Engineer: The target is the archaeal large ribosomal subunit protein uL23: MKNPHDVIVHPLITEKTVATMERDNILTFIVTMESNKQDIYNAVEELYEVEVEKVSTTVLSSGKKKAYVKLKEEYPADEVATKIGVF

The starting nanobody, numbered sequentially along its chain, is: QVQLQESGGGLVQPGGSLRLSCAASGFTSSIYFNYWVRQAPGEGREWVSVIILSNGRTYYADSVKGRFTIARDNVKNTLYLLMDSLKSDDTAVYYCAAFNIDDEEEGYTIHWGQGTQVTVSS

Predicted complex (target, then binder):
Amino acid sequence: MKNPHDVIVHPLITEKTVATMERDNILTFIVTMESNKQDIYNAVEELYEVEVEKVSTTVLSSGKKKAYVKLKEEYPADEVATKIGVF
Amino acid sequence: QVQLQESGGGLVQPGGSLRLSCAASGFTSSIYFNYWVRQAPGEGREWVSVIILSNGRTYYADSVKGRFTIARDNVKNTLYLLMDSLKSDDTAVYYCAAFNIDDEEEGYTIHWGQGTQVTVSS
Repeated sequence: MKNPHDVIVHPLITEKTVATMERDNILTFIVTMESNKQDIYNAVEELYEVEVEKVSTTVLSSGKKKAYVKLKEEYPADEVATKIGVF
Repeated sequence: QVQLQESGGGLVQPGGSLRLSCAASGFTSSIYFNYWVRQAPGEGREWVSVIILSNGRTYYADSVKGRFTIARDNVKNTLYLLMDSLKSDDTAVYYCAAFNIDDEEEGYTIHWGQGTQVTVSS
């Protein structure tokens, strides 16, 4: 199992990702290119002590990989974001 | 230029109360989170409480739930922390912080105040 710090590069916090966080309970991260959905799933649960419902990824035109991590309803994404909020 | 200025700290007996204030000025874009963080001597920073400005939701660390109340006056652009039933373990420097989202593609900035000392001692 990969080290979570070798999977999660940094959170991505923008006006757009804040909107999806509030609307859909999704945290957004930039992750390493070699990471797969399971790596990201495990890293987020371990680092932030939450339960993840779903992970989606996309590769940006910049060559970076973006992950959308939906948390289970019991874990409000906006609260979790404030606990890692020194991003 | 962005500034956060904390005030209201001091020496208080156990069981006492204090109200901390944090005046914000110079912000040109929206503050998304406003929070209090504290640091006891020789320890790391501890997240205490947050208010989310877009929806008004508040969250608290387990160590302060039921004793502390976070509030914000949007007209004065001032954040408050109402601290009741203070304990010696609450002794720390309290910092106000503002999480500011500048632009969709530019990300965010966190601004910190200089801190105000709270000492709970008999």

Analyst: Every structure and binding effect here is a computational prediction, not a measurement.

Engineer: Could Phe33Asn with Val50Ile cost the binder some of its grip?

Analyst: Yes, the predicted grip loosens. Originally, Phe33 in CDR1 rests against target Ala81 and Thr82, and framework Val50 also meets that threonine. The mutant has no reliable placement. Polar asparagine may cover this helix poorly, or isoleucine may crowd it. The start remains the running best.

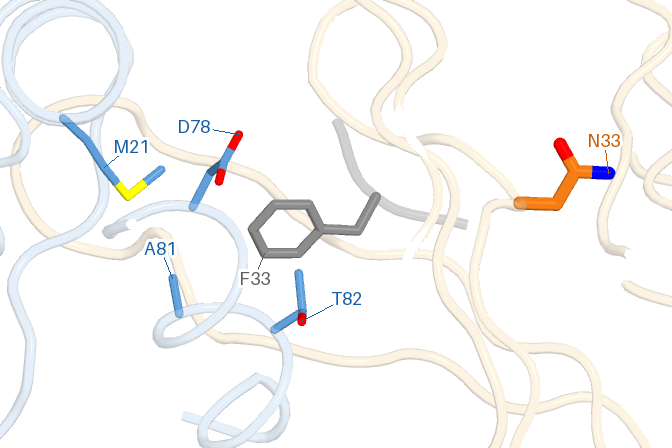
Phe33Asn overlaid on the earlier pose near target Ala81 and Thr82, with the old side chain gray, the new orange and target residues blue. The close-ups each come from a single predicted structure, whose polar contacts are dashed; a bond that most other predictions lack is treated as absent in the text.

Engineer: Is binding lower or higher after Phe33Leu with Tyr108Glu?

Analyst: Far lower, as predicted. Tyr108 in CDR3 lies against target Ile13 in the running best. The new contacts are uncertain, but a charge probably suits that greasy neighbour badly, and leucine may not replace the ring at binder position 33.

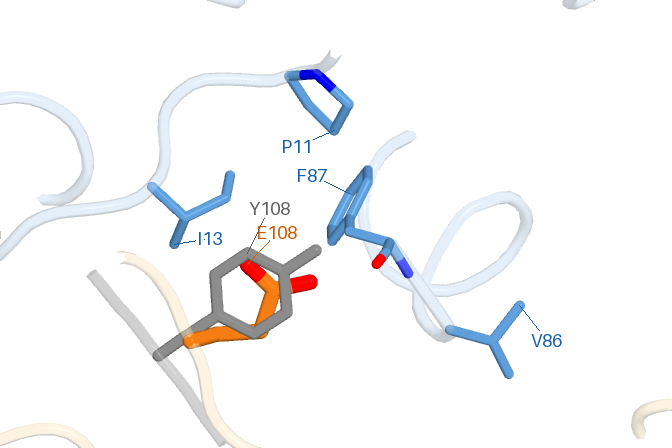
Tyr108Glu overlaid on the earlier pose near target Pro11 and Ile13.

Engineer: True or false: with Glu104Thr and Tyr108Glu, the binder no longer binds as well as the running best.

Analyst: True, it is predicted to bind far less well. Glu104 in CDR3 has no steady contact to lose, and the mutant cannot be placed confidently. Suspicion falls again on glutamate beside target Ile13, although that swap is not isolated.

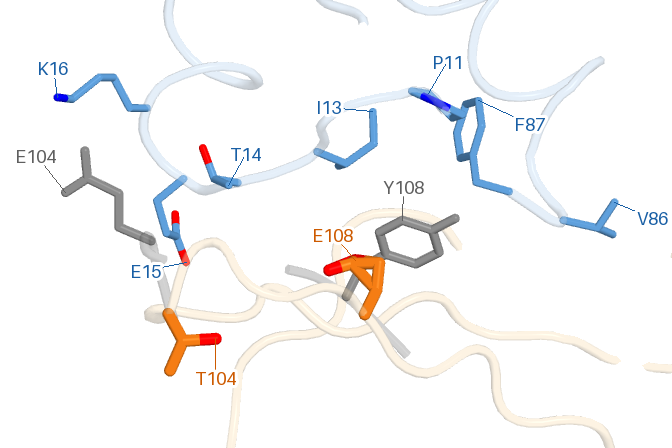
Tyr108Glu and Glu104Thr overlaid on the earlier pose near target Ile13, Glu15 and Lys16.

Engineer: Could Tyr35Ser with Asn55Pro weaken the hold?

Analyst: Yes, the modelled hold weakens greatly. Tyr35 in CDR1 only grazes target Gly85 and Val86, while Asn55 in CDR2 hydrogen-bonds to target Asp78. No dependable arrangement emerges afterwards. Proline cannot donate that bond and may distort the loop.

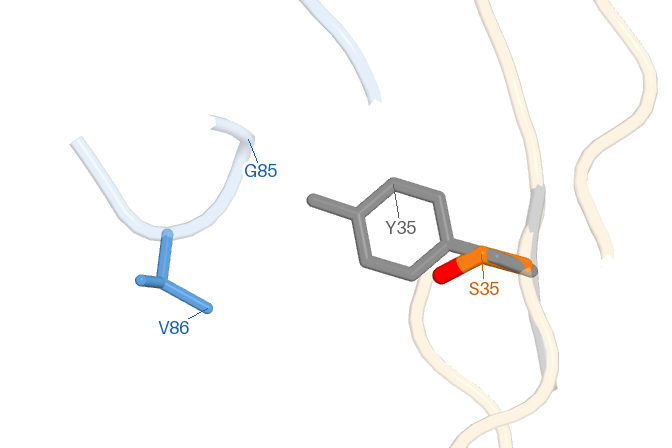
Tyr35Ser overlaid on the earlier pose near target Gly85 and Val86.

Engineer: Is binding lower or higher after Phe33Gly with Tyr35Glu?

Analyst: Much lower in the prediction, with the docking unresolved. Glycine removes the side chain covering target Ala81 and Thr82, and glutamate could bring an unpaired charge near target Val86. Either might hurt.

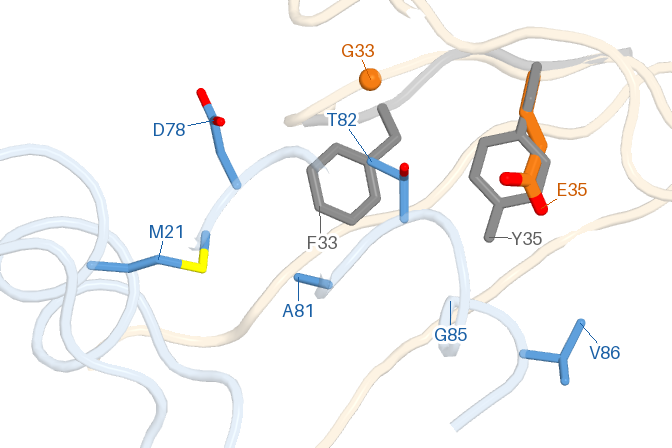
Tyr35Glu and Phe33Gly overlaid on the earlier pose near target Ala81, Thr82 and Val86.

Engineer: True or false: with Tyr59Ile and Tyr108Phe, the binder falls behind the running best.

Analyst: True, it is expected to bind less well. Tyr59 in CDR2 leans on target Asp78 and Glu79 and hydrogen-bonds to the aspartate. Isoleucine cannot make that bond, whereas phenylalanine keeps a ring for target Ile13. That points to Tyr59Ile, though the new geometry is uncertain.

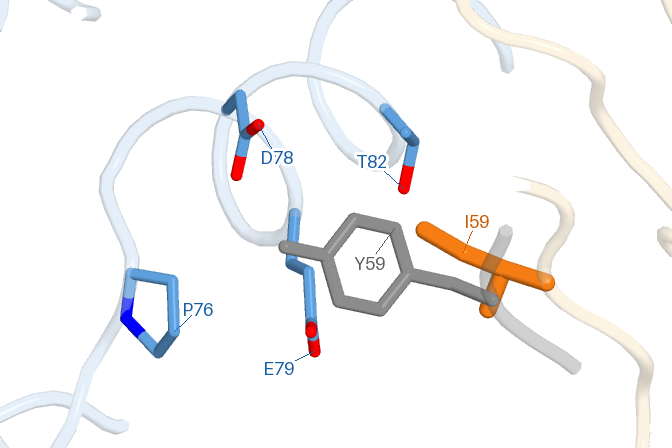
Tyr59Ile near target Pro76, Asp78 and Glu79.

Engineer: Could Phe33Trp with Asp103Arg cost some grip?

Analyst: No, the predicted grip tightens, and this mutant becomes the running best. Trp33 keeps target Ala81 and Thr82 and also reaches Ile13. In CDR3, Asp103 only brushes target Thr14 and Glu15, but Arg103 forms a salt bridge with that glutamate. The broader ring, the complementary charge or both apparently outweigh binder Tyr32 losing its contact with target Met21 and its hydrogen bond to Glu22.

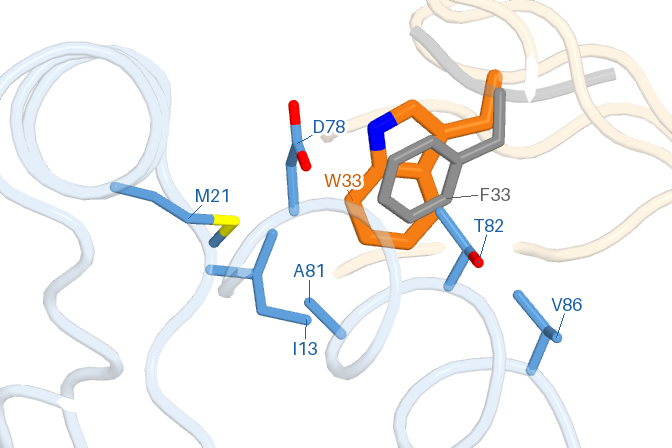
Phe33Trp near target Ile13, Ala81 and Thr82.

Engineer: Is binding lower or higher after adding Tyr35Val and Tyr108Trp?

Analyst: Higher, as computed, so both swaps carry forward. Tyr35 presses on target Val86 in the preceding design, while Val35 just skims it. Trp108 keeps the contact with target Ile13, and binder Phe99 shifts from that isoleucine to target Gly85. A smaller residue at 35 may let its neighbours settle, but the contacts do not clearly explain the gain.

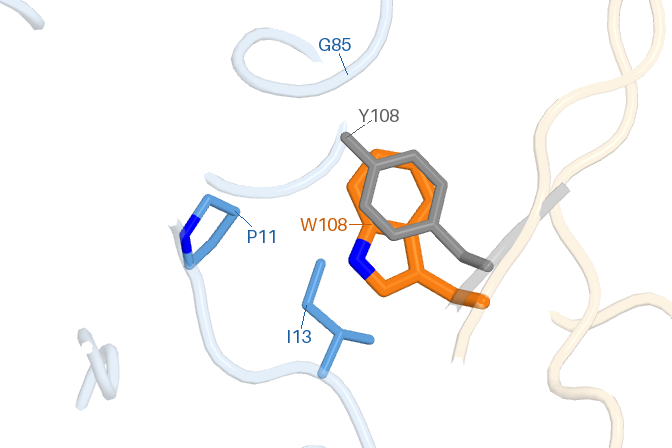
Tyr108Trp near target Pro11, Ile13 and Gly85.

Engineer: True or false: with the reversals Trp33Phe and Trp108Tyr, the binder no longer binds as well.

Analyst: False; it is predicted to bind better and becomes the running best, retaining Val35 and Arg103. Phe33 trades target Ala81 for Val86 while keeping Thr82, and Tyr108 still meets target Ile13. Binder Tyr32 regains target Met21 and the Glu22 bond, and framework Arg45 reaches target Phe87. Meanwhile, Tyr32 loses a bond to target Glu15, and binder Val37 and Phe99 leave target Val86. The smaller rings may fit this background better.

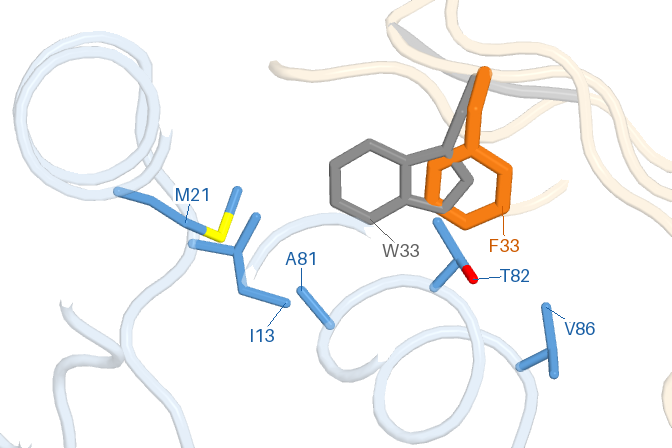
Trp33Phe near target Ala81, Thr82 and Val86.

Engineer: Could Asn100Glu with Tyr108Trp loosen the grip?

Analyst: No, the modelled grip stays about the same, and neither swap is kept. Position 100 in CDR3 has no steady partner either way. Tyr108 sits against target Ile13, whereas Trp108 only brushes target Pro11, Ile13 and Gly85, so the extra bulk seems to add little.

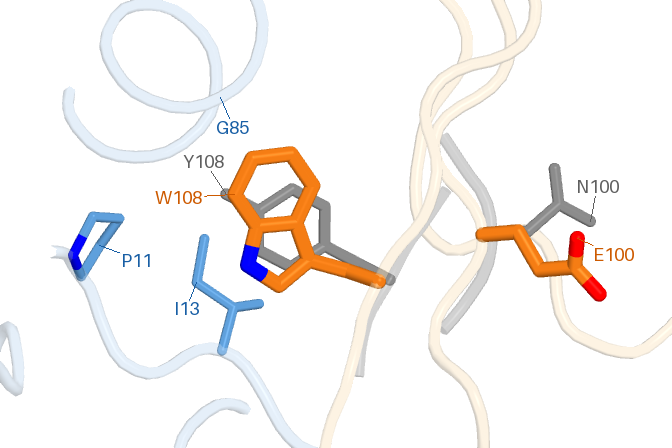
Tyr108Trp and Asn100Glu with target Pro11, Ile13 and Gly85.

Engineer: Is binding lower or higher after Arg57Lys with Tyr59Leu?

Analyst: Predicted binding is far lower. Both original CDR2 residues hold target Asp78, Arg57 by a salt bridge and Tyr59 by a hydrogen bond, with the ring also covering target Pro76 and Glu79. The mutant's placement is unclear. Lysine keeps the charge but lacks arginine's forked tip, and leucine has no hydroxyl, so that network probably suffers.

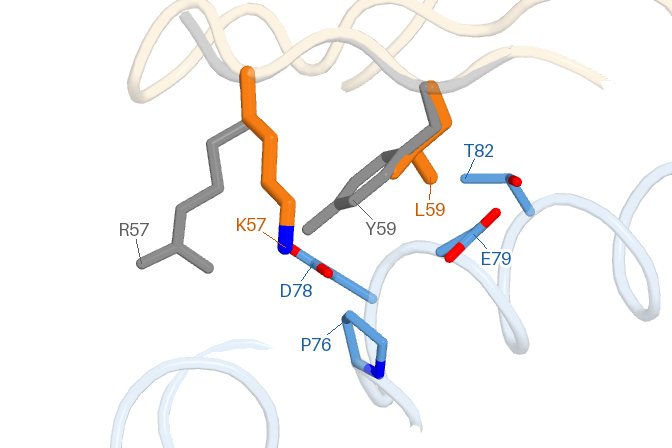
Tyr59Leu and Arg57Lys overlaid on the earlier pose near target Pro76, Asp78 and Glu79.

Engineer: True or false: with Phe33His and Tyr59Asn, binding falls short of the running best.

Analyst: True, by a large predicted margin. Phe33 ordinarily covers target Thr82 and Val86, and Tyr59 spans the patch around target Asp78. Smaller, more polar replacements probably fill both sites poorly, though there is no trustworthy structure to show it.

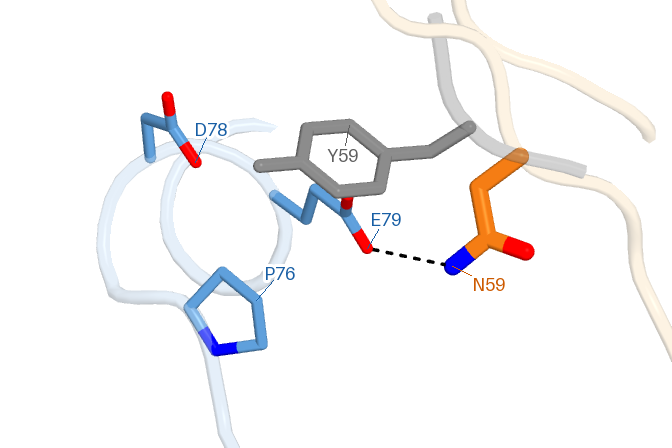
Tyr59Asn near target Pro76, Asp78 and Glu79.

Engineer: Could Asn100Glu with Arg103Asp cost some hold?

Analyst: No, the computed hold is essentially unchanged, and the running best stays. Binder Glu100 again finds no steady partner. Asp103 gives up the salt bridge and puts like charges close together, yet still touches target Glu15 and hydrogen-bonds to its backbone. That may compensate, and it suggests the salt bridge is dispensable.

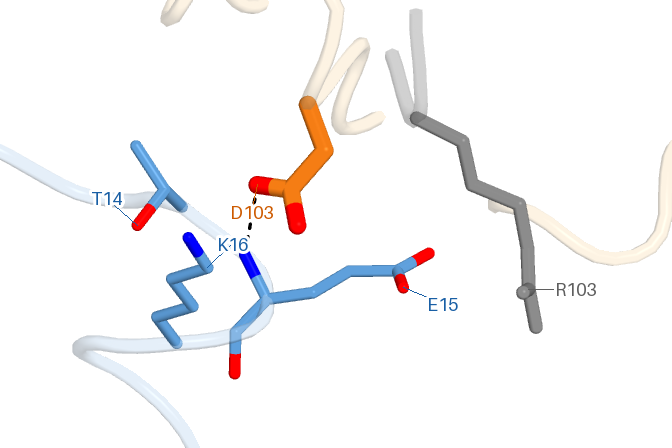
Arg103Asp near target Thr14, Glu15 and Lys16.

Engineer: Is binding lower or higher after Ile52Ser with Arg103Asp?

Analyst: Far lower, as modelled, and the new contacts are unresolved. Ile52 in CDR2 nestles against target Asp78 and Thr82. Since the previous mutant tolerates losing Arg103's salt bridge, the likelier cause is small, polar serine leaving that space unfilled.

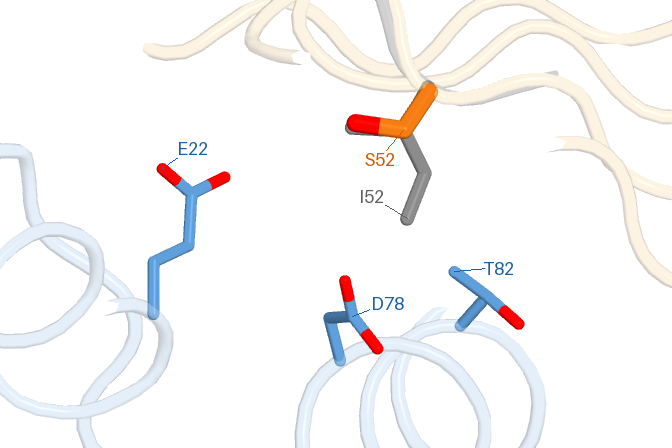
Ile52Ser overlaid on the earlier pose near target Glu22, Asp78 and Thr82.

Engineer: True or false: with Ile52Glu and Ile101Ala, the binder no longer matches the running best.

Analyst: True, it is predicted to bind far less well, with no convincing docking. Glutamate would replace nonpolar contact with a negative charge beside target Asp78. In CDR3, alanine would shorten the side chain covering target Ile13 and Thr14. Both plausibly contribute.

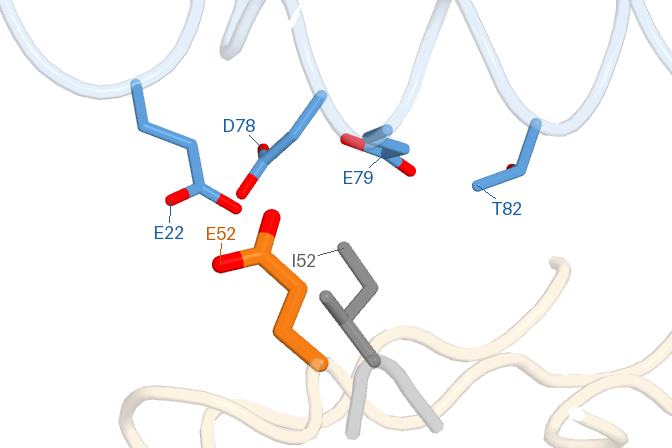
Ile52Glu overlaid on the earlier pose near target Glu22, Asp78 and Glu79.

Engineer: Could Phe33Arg with Tyr108Phe cost the binder some grip?

Analyst: Yes, the predicted grip loosens. Arg33 replaces ring contacts on target Thr82 and Val86 with hydrogen bonds to Thr82 and the Asp78 backbone. Phe108 keeps target Ile13 and adds Val86 and Phe87. Binder Val35 gains target Thr82, and binder Ile52 and Arg57 reach target Glu22. However, binder Tyr32 loses target Met21 and the Glu22 bond, and binder Arg45 leaves target Phe87. The new bonds may not repay the cost of burying a charge.

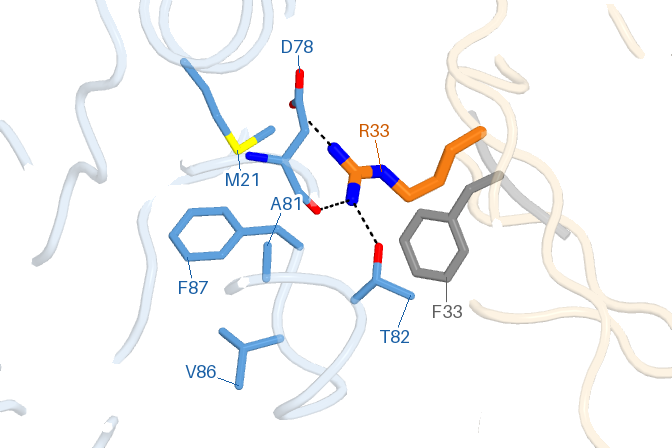
Phe33Arg near target Asp78, Thr82 and Val86.

Engineer: Which design ranks best overall?

Analyst: The one that differs from the start by Tyr35Val and Asp103Arg: QVQLQESGGGLVQPGGSLRLSCAASGFTSSIYFNVWVRQAPGEGREWVSVIILSNGRTYYADSVKGRFTIARDNVKNTLYLLMDSLKSDDTAVYYCAAFNIDREEEGYTIHWGQGTQVTVSS

It is predicted to bind far better than the start, with moderate confidence in its interface.

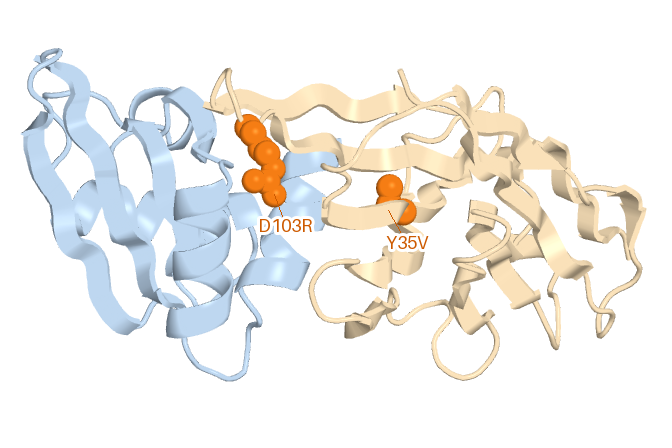
The final complex, with the target pale blue, the binder pale orange, and binder Val35 and Arg103 as orange spheres.

Engineer: What does this target want from a binder?

Analyst: The swaps come in pairs, so individual preferences are inferences. The predictions favor nonpolar cover for the target's helical Thr82 and Val86, centred on binder Phe33 and Ile52, with compact Val35 nearby. Around target Asp78, they favor binder Arg57's positive charge and Tyr59's ring and hydroxyl. Target Ile13 suits hydrophobic neighbours, here binder Phe99, Ile101 and an aromatic at 108, where tyrosine suffices. Binder Tyr32 links target Met21 and Glu22, while binder Arg103 complements target Glu15 but appears replaceable.

The predictions argue against small, polar or charged residues at binder positions 33 and 52, glutamate at 108 and giving up Tyr59. More tentatively, they also disfavor proline at 55 and shortening Ile101.